Biochemist: The target is a nuclear transport factor 2 family protein from an unclassified Bradyrhizobium: MPSRARLDEFIAVVVSGDHAGAIERYYTEDATMQENSAPPRVGRDVLVGQERATLDRVSDVVTTCVSSVLEGDRVAIHWIFDFTYPSGKTMRIDEVAMQEWRGDRIFRERFFYEPPKKA

The starting binder is a nanobody, numbered sequentially: QLQLQESGPGLVKPSETLSLTCTVSGGSISLRYYDWGWIRQPPGKGLEWIGHIDFFEVTYYNPSLENRVTISVDTSKNQFSLKLSSVTAADTAVYYCARADPGQFGKGPGGIDYRGQGTLVTVSS

In silico complex, binder last:
């Protein structure tokens, strides 16, 4: 079970914009991420690489934790991400992340979101 | 199971527009962390990246083709498309649609995780 303090620490890293560092530090080696109903992506190193590649495309990200729920090994977080591209174009993701923790690390996560909207 | 299938005319006249559609089944194109794109292989040559489109519908084109290329998405049909204008015989190739990890198109085959069977498009008068 994650403590509230451990969860708050994770959230702070994500809010700082260091999404890839959060995956490196808070996920198990065999962790999975699932986008909506798609097949899960598997393995922390794969997830970190994909996150870094995505972040490398943008000039800025503003990450907001709207709310979170912690119960036992389960966490739900409502995220808003506002991306700015080098062109100045802005994009938003508004999502819920459902997480299963194994001790103080995340081993399974599913994201729920609608098509992106302009920020 | 994710499957990609190219469709469109196999013969295009010089100076006209090559138009292809990729139909995606067994998965959604509206997923974060994937790029959807087009590559081609001219006869006797290696694979050439044409362009791709990301989750936010931002397009990325091969600089050598960018003034002639348009890639778009129709999320309601789970399809994406290629238009290549002003074709010449040099555009004769096998055209593939594909999915890749972000930033992997044009960097070799290791980042392309699903690809269509390919469709030969011949540019001939």
């Amino acid at each position: 079970m994650p403590s509230r303090a451990r969860l708050d620490e994770f959230i702070a890293v994500v809010v700082s914009g260091d999404h890839a560092g959060a995956i490196e530090r808070y996920y198990t080696e065999d962790a999975t991420m699932q986008e909506n109903s798609a097949p899960p992506r598997v393995g922390r190193d794969v997830l970190v690489g994909q996150e870094r590649a995505t972040l490398d495309r943008v000039s800025d990200v503003v990450t907001t934790c709207v709310s979170s729920v912690l119960e036992g090994d389960r966490v739900a977080i409502h995220w808003i991400f506002d991306f700015t591209y080098p062109s100045g174009k802005t994009m938003r993701i508004d999502e819920v992340a459902m997480q299963e923790w194994r001790g103080d690390r995340i081993f399974r996560e599913r994201f729920f979101y609608e098509p992106p909207k302009k920020a | 199971q994710l499957q990609l299938q190219e469709s469109g005319p196999g013969l295009v006249k010089p100076s006209e527009t090559l138009s292809l559609t990729c139909t995606v089944s067994g998965g959604s194109i509206s997923l974060r962390y994937y790029d959807w794109g087009w590559i081609r292989q001219p006869p006797g040559k290696g694979l050439e990246w044409i362009g791709h489109i990301d989750f936010f519908e931002v397009t990325y084109y091969n600089p050598s083709l960018e003034n002639r290329v348009t890639i778009s998405v129709d999320t309601s049909k789970n399809q994406f498309s290629l238009k290549l204008s002003s074709v010449t015989a040099a555009d004769t190739a096998v055209y593939y649609c594909a999915r890749a990890d972000p930033g992997q198109f044009g960097k070799g085959p290791g980042g392309i995780d699903y690809r269509g069977q390919g469709t030969l498009v011949t540019v001939s008068s």

Structural biologist: All the structures and binding outcomes here are computed, and none is measured.

Biochemist: The first round is Y33→W in CDR1. The tyrosine touches target E35, R41, Q50 and T54 and hydrogen-bonds to E51. Is that an improvement or a regression?

Structural biologist: A predicted regression. Tryptophan still meets R41, Q50 and E51 but loses the hydrogen bond and the other contacts, probably because it is bulkier and has no hydroxyl. The starting design stays as the template, our best so far.

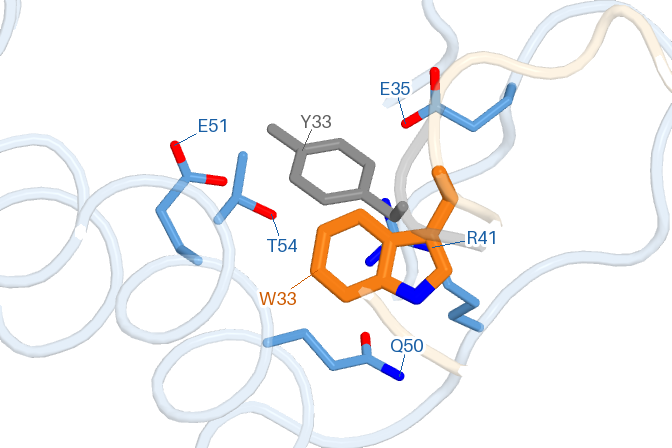
Y33→W, old side chain gray and new orange, with target E35, R41, Q50, E51 and T54 in blue. The close-ups each come from a single predicted structure, whose polar contacts are dashed; a bond that most other predictions lack is treated as absent in the text.

Biochemist: Next come R32→A and, in CDR2, F55→Y and F56→S. The arginine forms salt bridges with target E35 and E95, while both phenylalanines lie against target I93 and P116. Does the association weaken or strengthen?

Structural biologist: It is predicted to weaken greatly, with no reliable binding mode. Lost charge pairing and lost hydrophobic contact could both contribute.

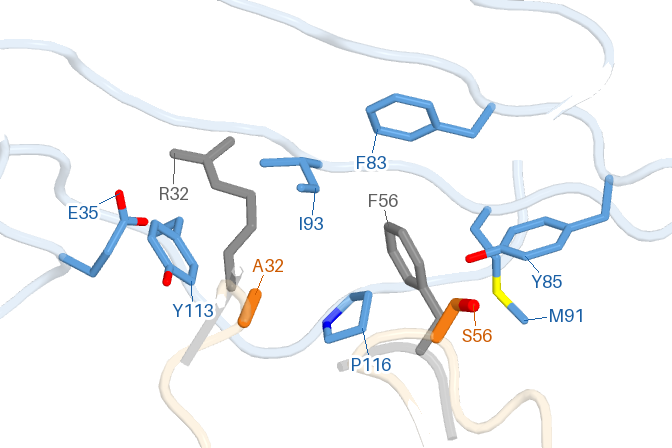
R32→A and F56→S overlaid on the template's pose, near target E35, F83, I93 and Y113.

Biochemist: How does R32→N with Y33→N and D101→S compare with the template? Both CDR1 residues contact target E35, and D101 in CDR3 hydrogen-bonds to target Q50.

Structural biologist: Modelled binding is far weaker, and the binder's placement is uncertain. The shorter side chains may not reach their partners, but I can't single one out.

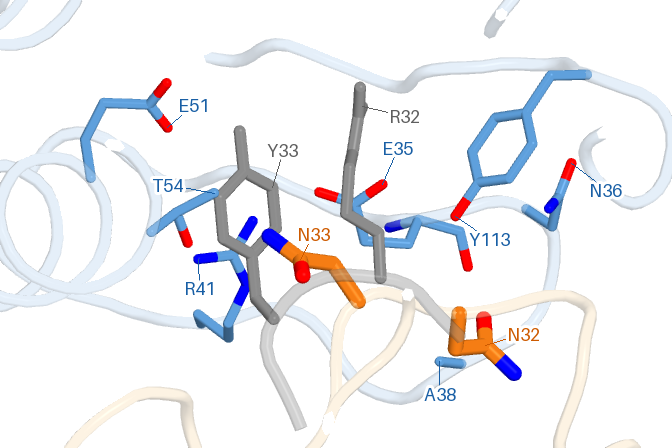
R32→N and Y33→N with target E35, R41, E51 and Y113.

Biochemist: Is R32→I alone an improvement? Besides its salt bridges, the arginine rests on target I93 and Y113, with a backbone hydrogen bond to the latter.

Structural biologist: No, a large predicted regression, without a convincing complex. Isoleucine offers hydrophobic surface, but this site apparently needs arginine's reach and positive charge.

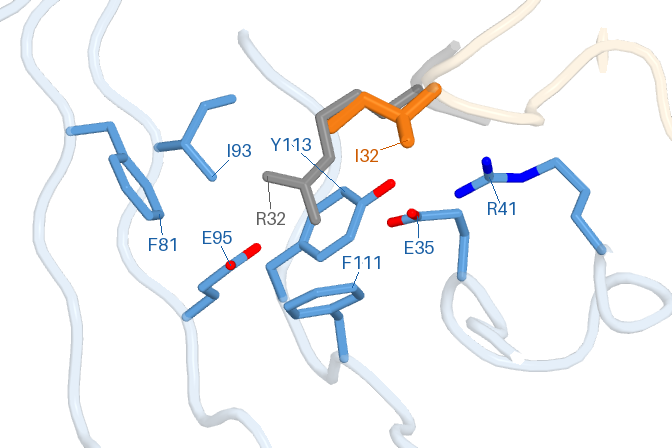
R32→I with target E35, I93, E95 and Y113.

Biochemist: Now R32→F, Y33→A and F56→Y. The first two reach the target's glutamates, and F56 sits among target F83, Y85, M91, I93 and P116. Better or worse?

Structural biologist: Much worse in the prediction, with no dependable pose. The salt bridges become impossible, a ring disappears and a hydroxyl is added by a hydrophobic patch. Any of these might hurt.

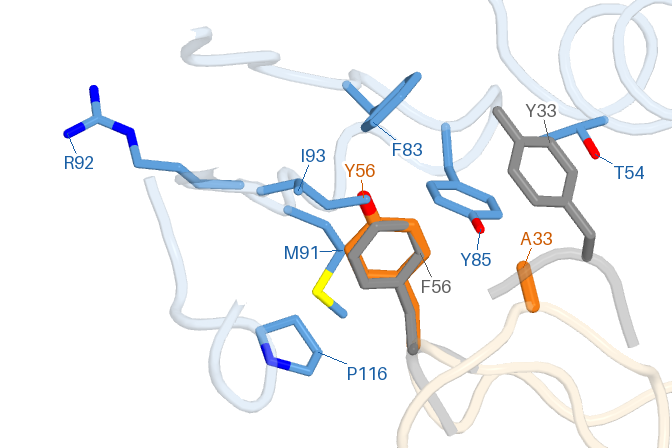
F56→Y and Y33→A overlaid on the template's pose, near target T54, F83, Y85 and M91.

Biochemist: D54→I replaces a CDR2 aspartate that pairs with target R57 and hydrogen-bonds to target Y85. Does it tighten or loosen binding?

Structural biologist: It loosens computed binding sharply, and no clear arrangement emerges. Isoleucine can make neither polar interaction, which is the likely cost.

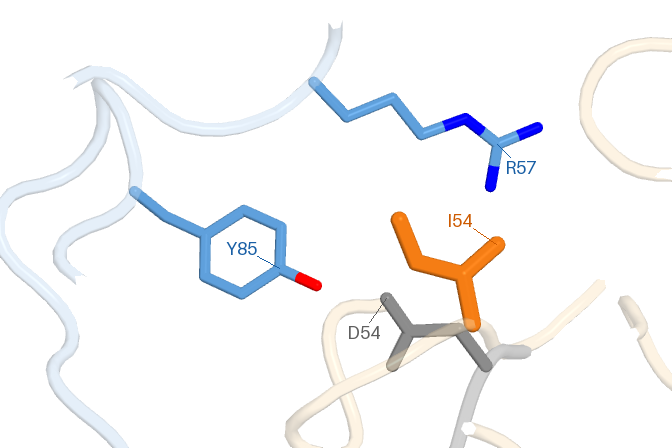
D54→I with target R57 and Y85.

Biochemist: Describe binding with R32→H, D35→E and F56→W. On the target, the original residues meet E35 and E95, R57, and the patch around M91, respectively.

Structural biologist: It is expected to be far weaker than the template's, and the contacts can't be assigned. These changes look conservative, but histidine is shorter and mostly neutral, and the other two add size where the fit may be close.

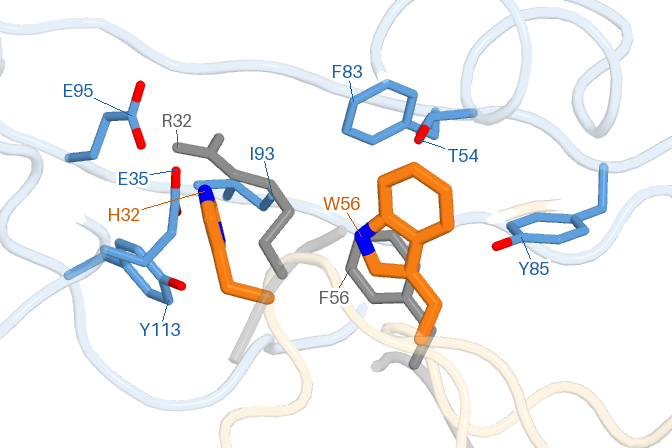
F56→W and R32→H overlaid on the template's pose, near target E35, F83, Y85 and E95.

Biochemist: Does D35→Q improve things? That CDR1 aspartate makes a salt bridge with target R57.

Structural biologist: No, predicted binding declines. Glutamine only grazes R57, binder Y33 leaves target Q50, and binder D54 loses its hydrogen bond to target Y85. The negative charge probably helps seat the neighboring residues too.

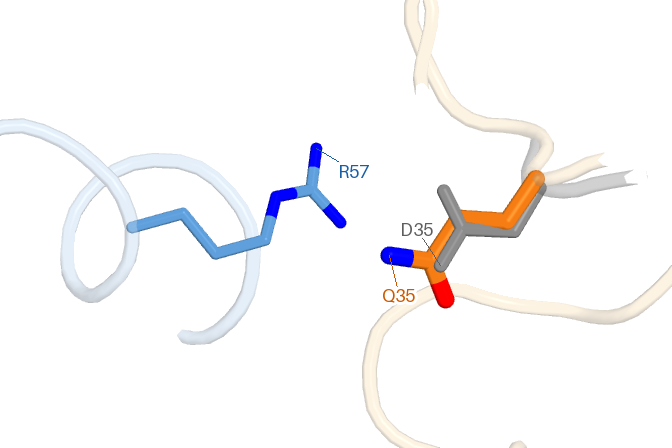
D35→Q with target R57.

Biochemist: This round tries R32→V, at the arginine bridging target E35 and E95. Improvement or regression?

Structural biologist: A steep computed regression, with no trustworthy placement. Like isoleucine, valine is short and uncharged, so it presumably leaves both glutamates without their partner.

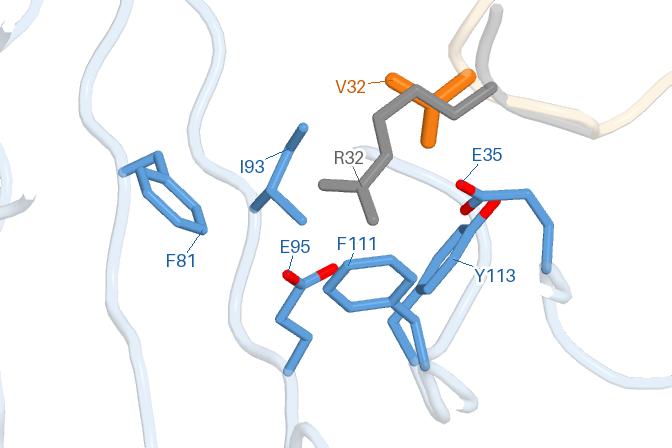
R32→V with target E35, I93, E95 and Y113.

Biochemist: P102→V changes a CDR3 proline resting on target A53. Does it weaken or strengthen the association?

Structural biologist: It strengthens the modelled association, and this becomes the template. Valine keeps A53 and adds target Q50 and R57, so its branched side chain seems to cover more of that helix.

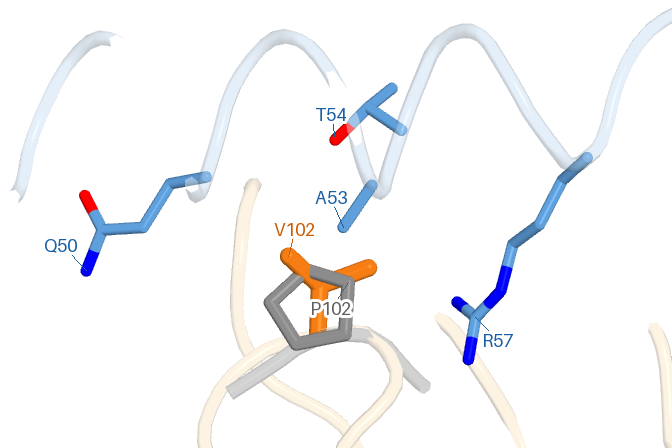
P102→V with target Q50, A53, T54 and R57.

Biochemist: How does G103→W, next door, compare with that template? The glycine only brushes target R57.

Structural biologist: It is predicted to bind more weakly, although tryptophan gains contact with target G49, Q50 and A53. The contacts don't explain this. Perhaps the loop needs glycine's flexibility.

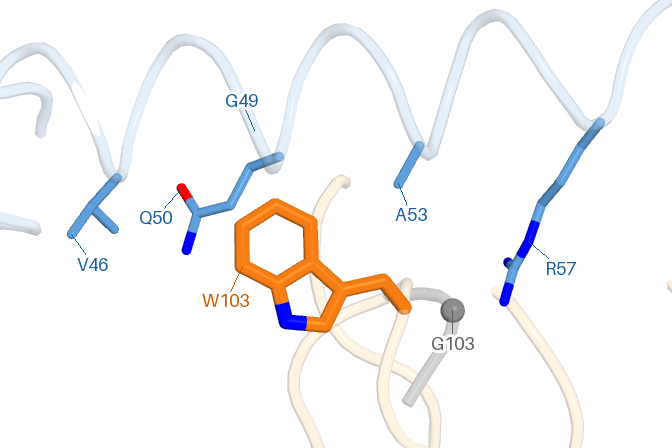
G103→W with target G49, Q50, A53 and R57.

Biochemist: Is Y60→E an improvement? This CDR2 tyrosine leans on target R57.

Structural biologist: No, computed binding is about level, and the template keeps tyrosine. Glutamate finds no lasting partner, and binder F56 loses touch with target P116. The tyrosine's contact seems dispensable, and a nearby opposite charge doesn't guarantee a salt bridge.

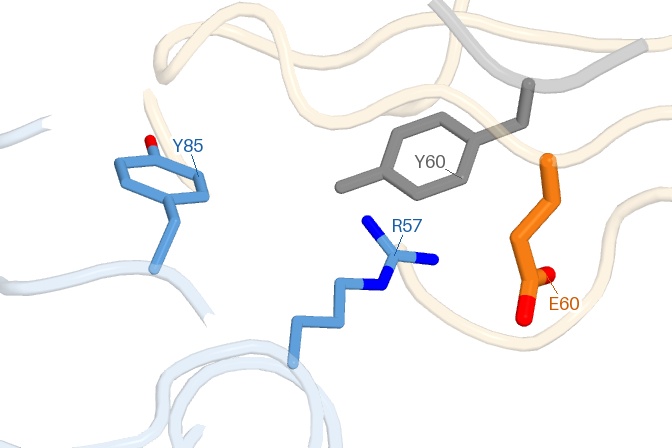
Y60→E with target R57 and Y85.

Biochemist: Next are Y34→L, D101→H and V102→P. Y34 skims target R41, D101 hydrogen-bonds to target Q50, and V102 touches target Q50, A53 and R57. A gain or a loss?

Structural biologist: A predicted gain, so all three enter the template. Leucine has no stable target contact, histidine keeps the Q50 hydrogen bond, and proline meets A53 and R57. Those contacts offer no clear reason. Since valine beat proline earlier, the benefit plausibly involves position 34, 101 or both.

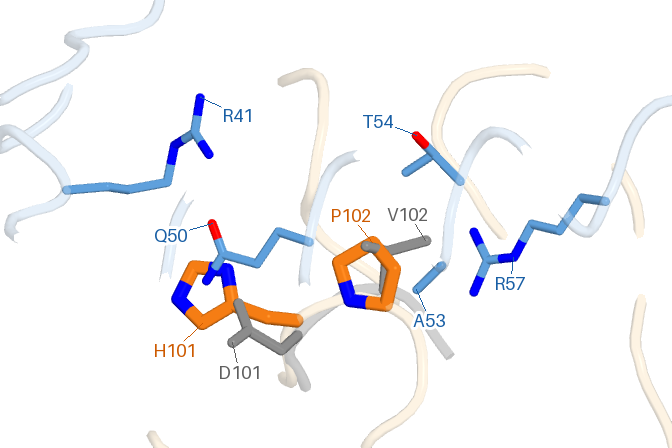
V102→P and D101→H with target Q50, A53 and R57.

Biochemist: Do H101→E, P102→A and P109→S strengthen or weaken binding? H101 bonds to target Q50, P102 touches target A53 and R57, and P109 has no regular target partner.

Structural biologist: They weaken it greatly in the model. Glutamate holds Q50, but alanine hardly reaches the helix. Binder Y33 loses target Q50 and E51, though binder D54 regains its bond to target Y85. An altered CDR3 may unsettle CDR1, but no single change can be blamed.

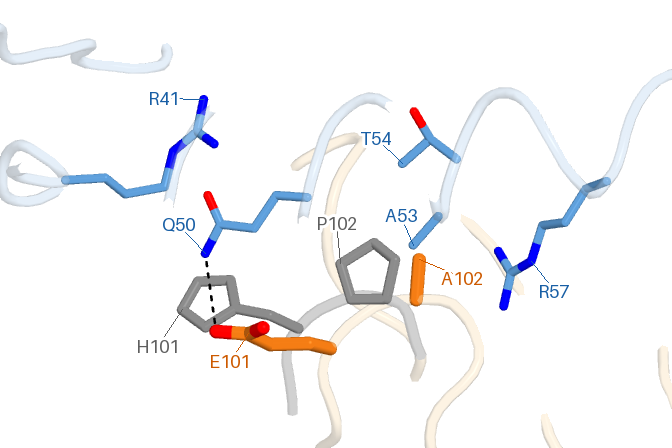
P102→A and H101→E with target Q50, A53, T54 and R57.

Biochemist: How does F56→I alone compare? The ring contacts target F83, Y85, M91, I93 and P116.

Structural biologist: Predicted binding is far weaker. Isoleucine keeps only Y85 and M91, adding a backbone hydrogen bond to target K89, while binder L31, Y33 and F55 also lose some contact. Being hydrophobic seems insufficient without the ring's breadth.

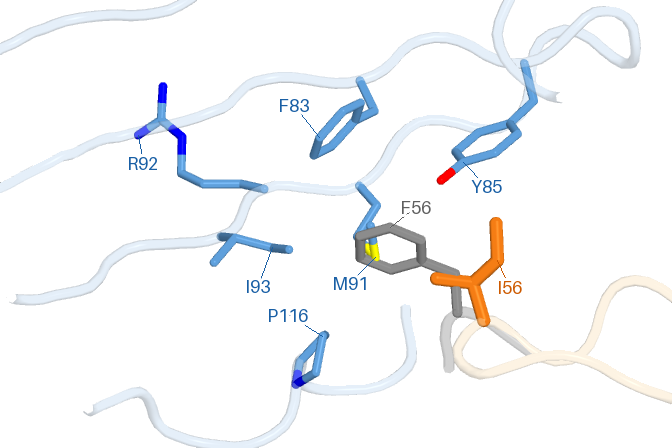
F56→I with target F83, Y85, M91, I93 and P116.

Biochemist: Does R32→A by itself improve on the template? The arginine still pairs with target E35 and E95.

Structural biologist: No, it is a large modelled regression with no settled pose. Trimming this side chain is enough on its own, probably because both its charge and its packing go.

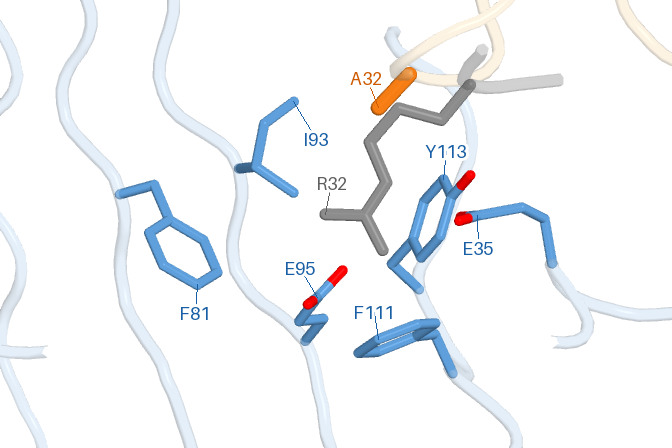
R32→A with target E35, I93, E95 and Y113.

Biochemist: Take Y33→R, F55→W and F56→E. Y33 bonds to target E51, F55 touches target I93, Y113, P115 and P116, and F56 covers the adjoining patch. Improvement or regression?

Structural biologist: A severe predicted regression, leaving no credible complex. Burying glutamate among hydrophobic residues is probably costly, though the other changes may contribute.

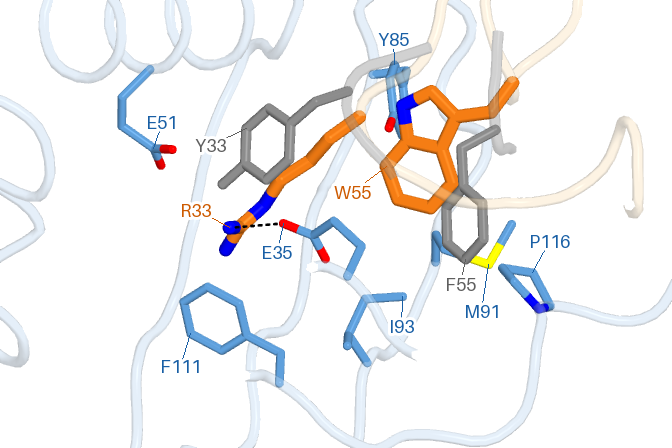
Y33→R and F55→W with target E35, E51, I93 and P116.

Biochemist: Which design is best overall?

Structural biologist: The one from round thirteen, predicted to bind far better than the start while differing only by Y34→L and D101→H: QLQLQESGPGLVKPSETLSLTCTVSGGSISLRYLDWGWIRQPPGKGLEWIGHIDFFEVTYYNPSLENRVTISVDTSKNQFSLKLSSVTAADTAVYYCARAHPGQFGKGPGGIDYRGQGTLVTVSS

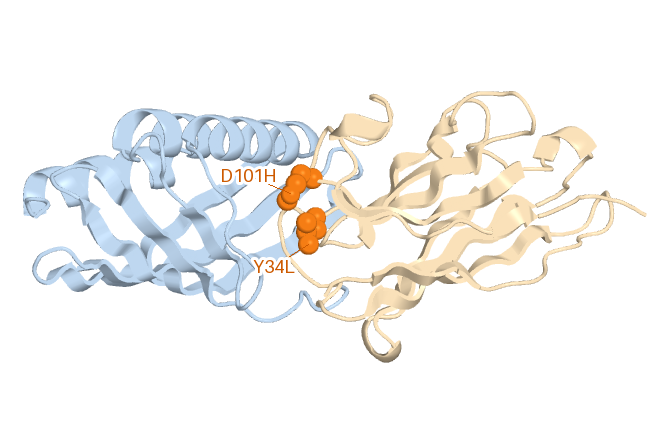
The final complex, target pale blue and binder pale orange, with side chains that differ from the start as orange spheres.

Biochemist: So what does this target want from a binder?

Structural biologist: The predictions favor arginine at binder position 32 for target E35 and E95, and aspartates at binder 35 and 54 for target R57. They favor tyrosine at 33 to hydrogen-bond with target E51, and phenylalanine at 56 across the hydrophobic patch. Binder F55 lies alongside, though it is never changed alone.

The predicted gains come from changes around that core: L34 with H101, or V102 in the starting background. Binder position 60 tolerates glutamate without benefit. The predictions argue against replacing R32, neutralizing either aspartate, shrinking F56, or putting tryptophan at 33 or 103.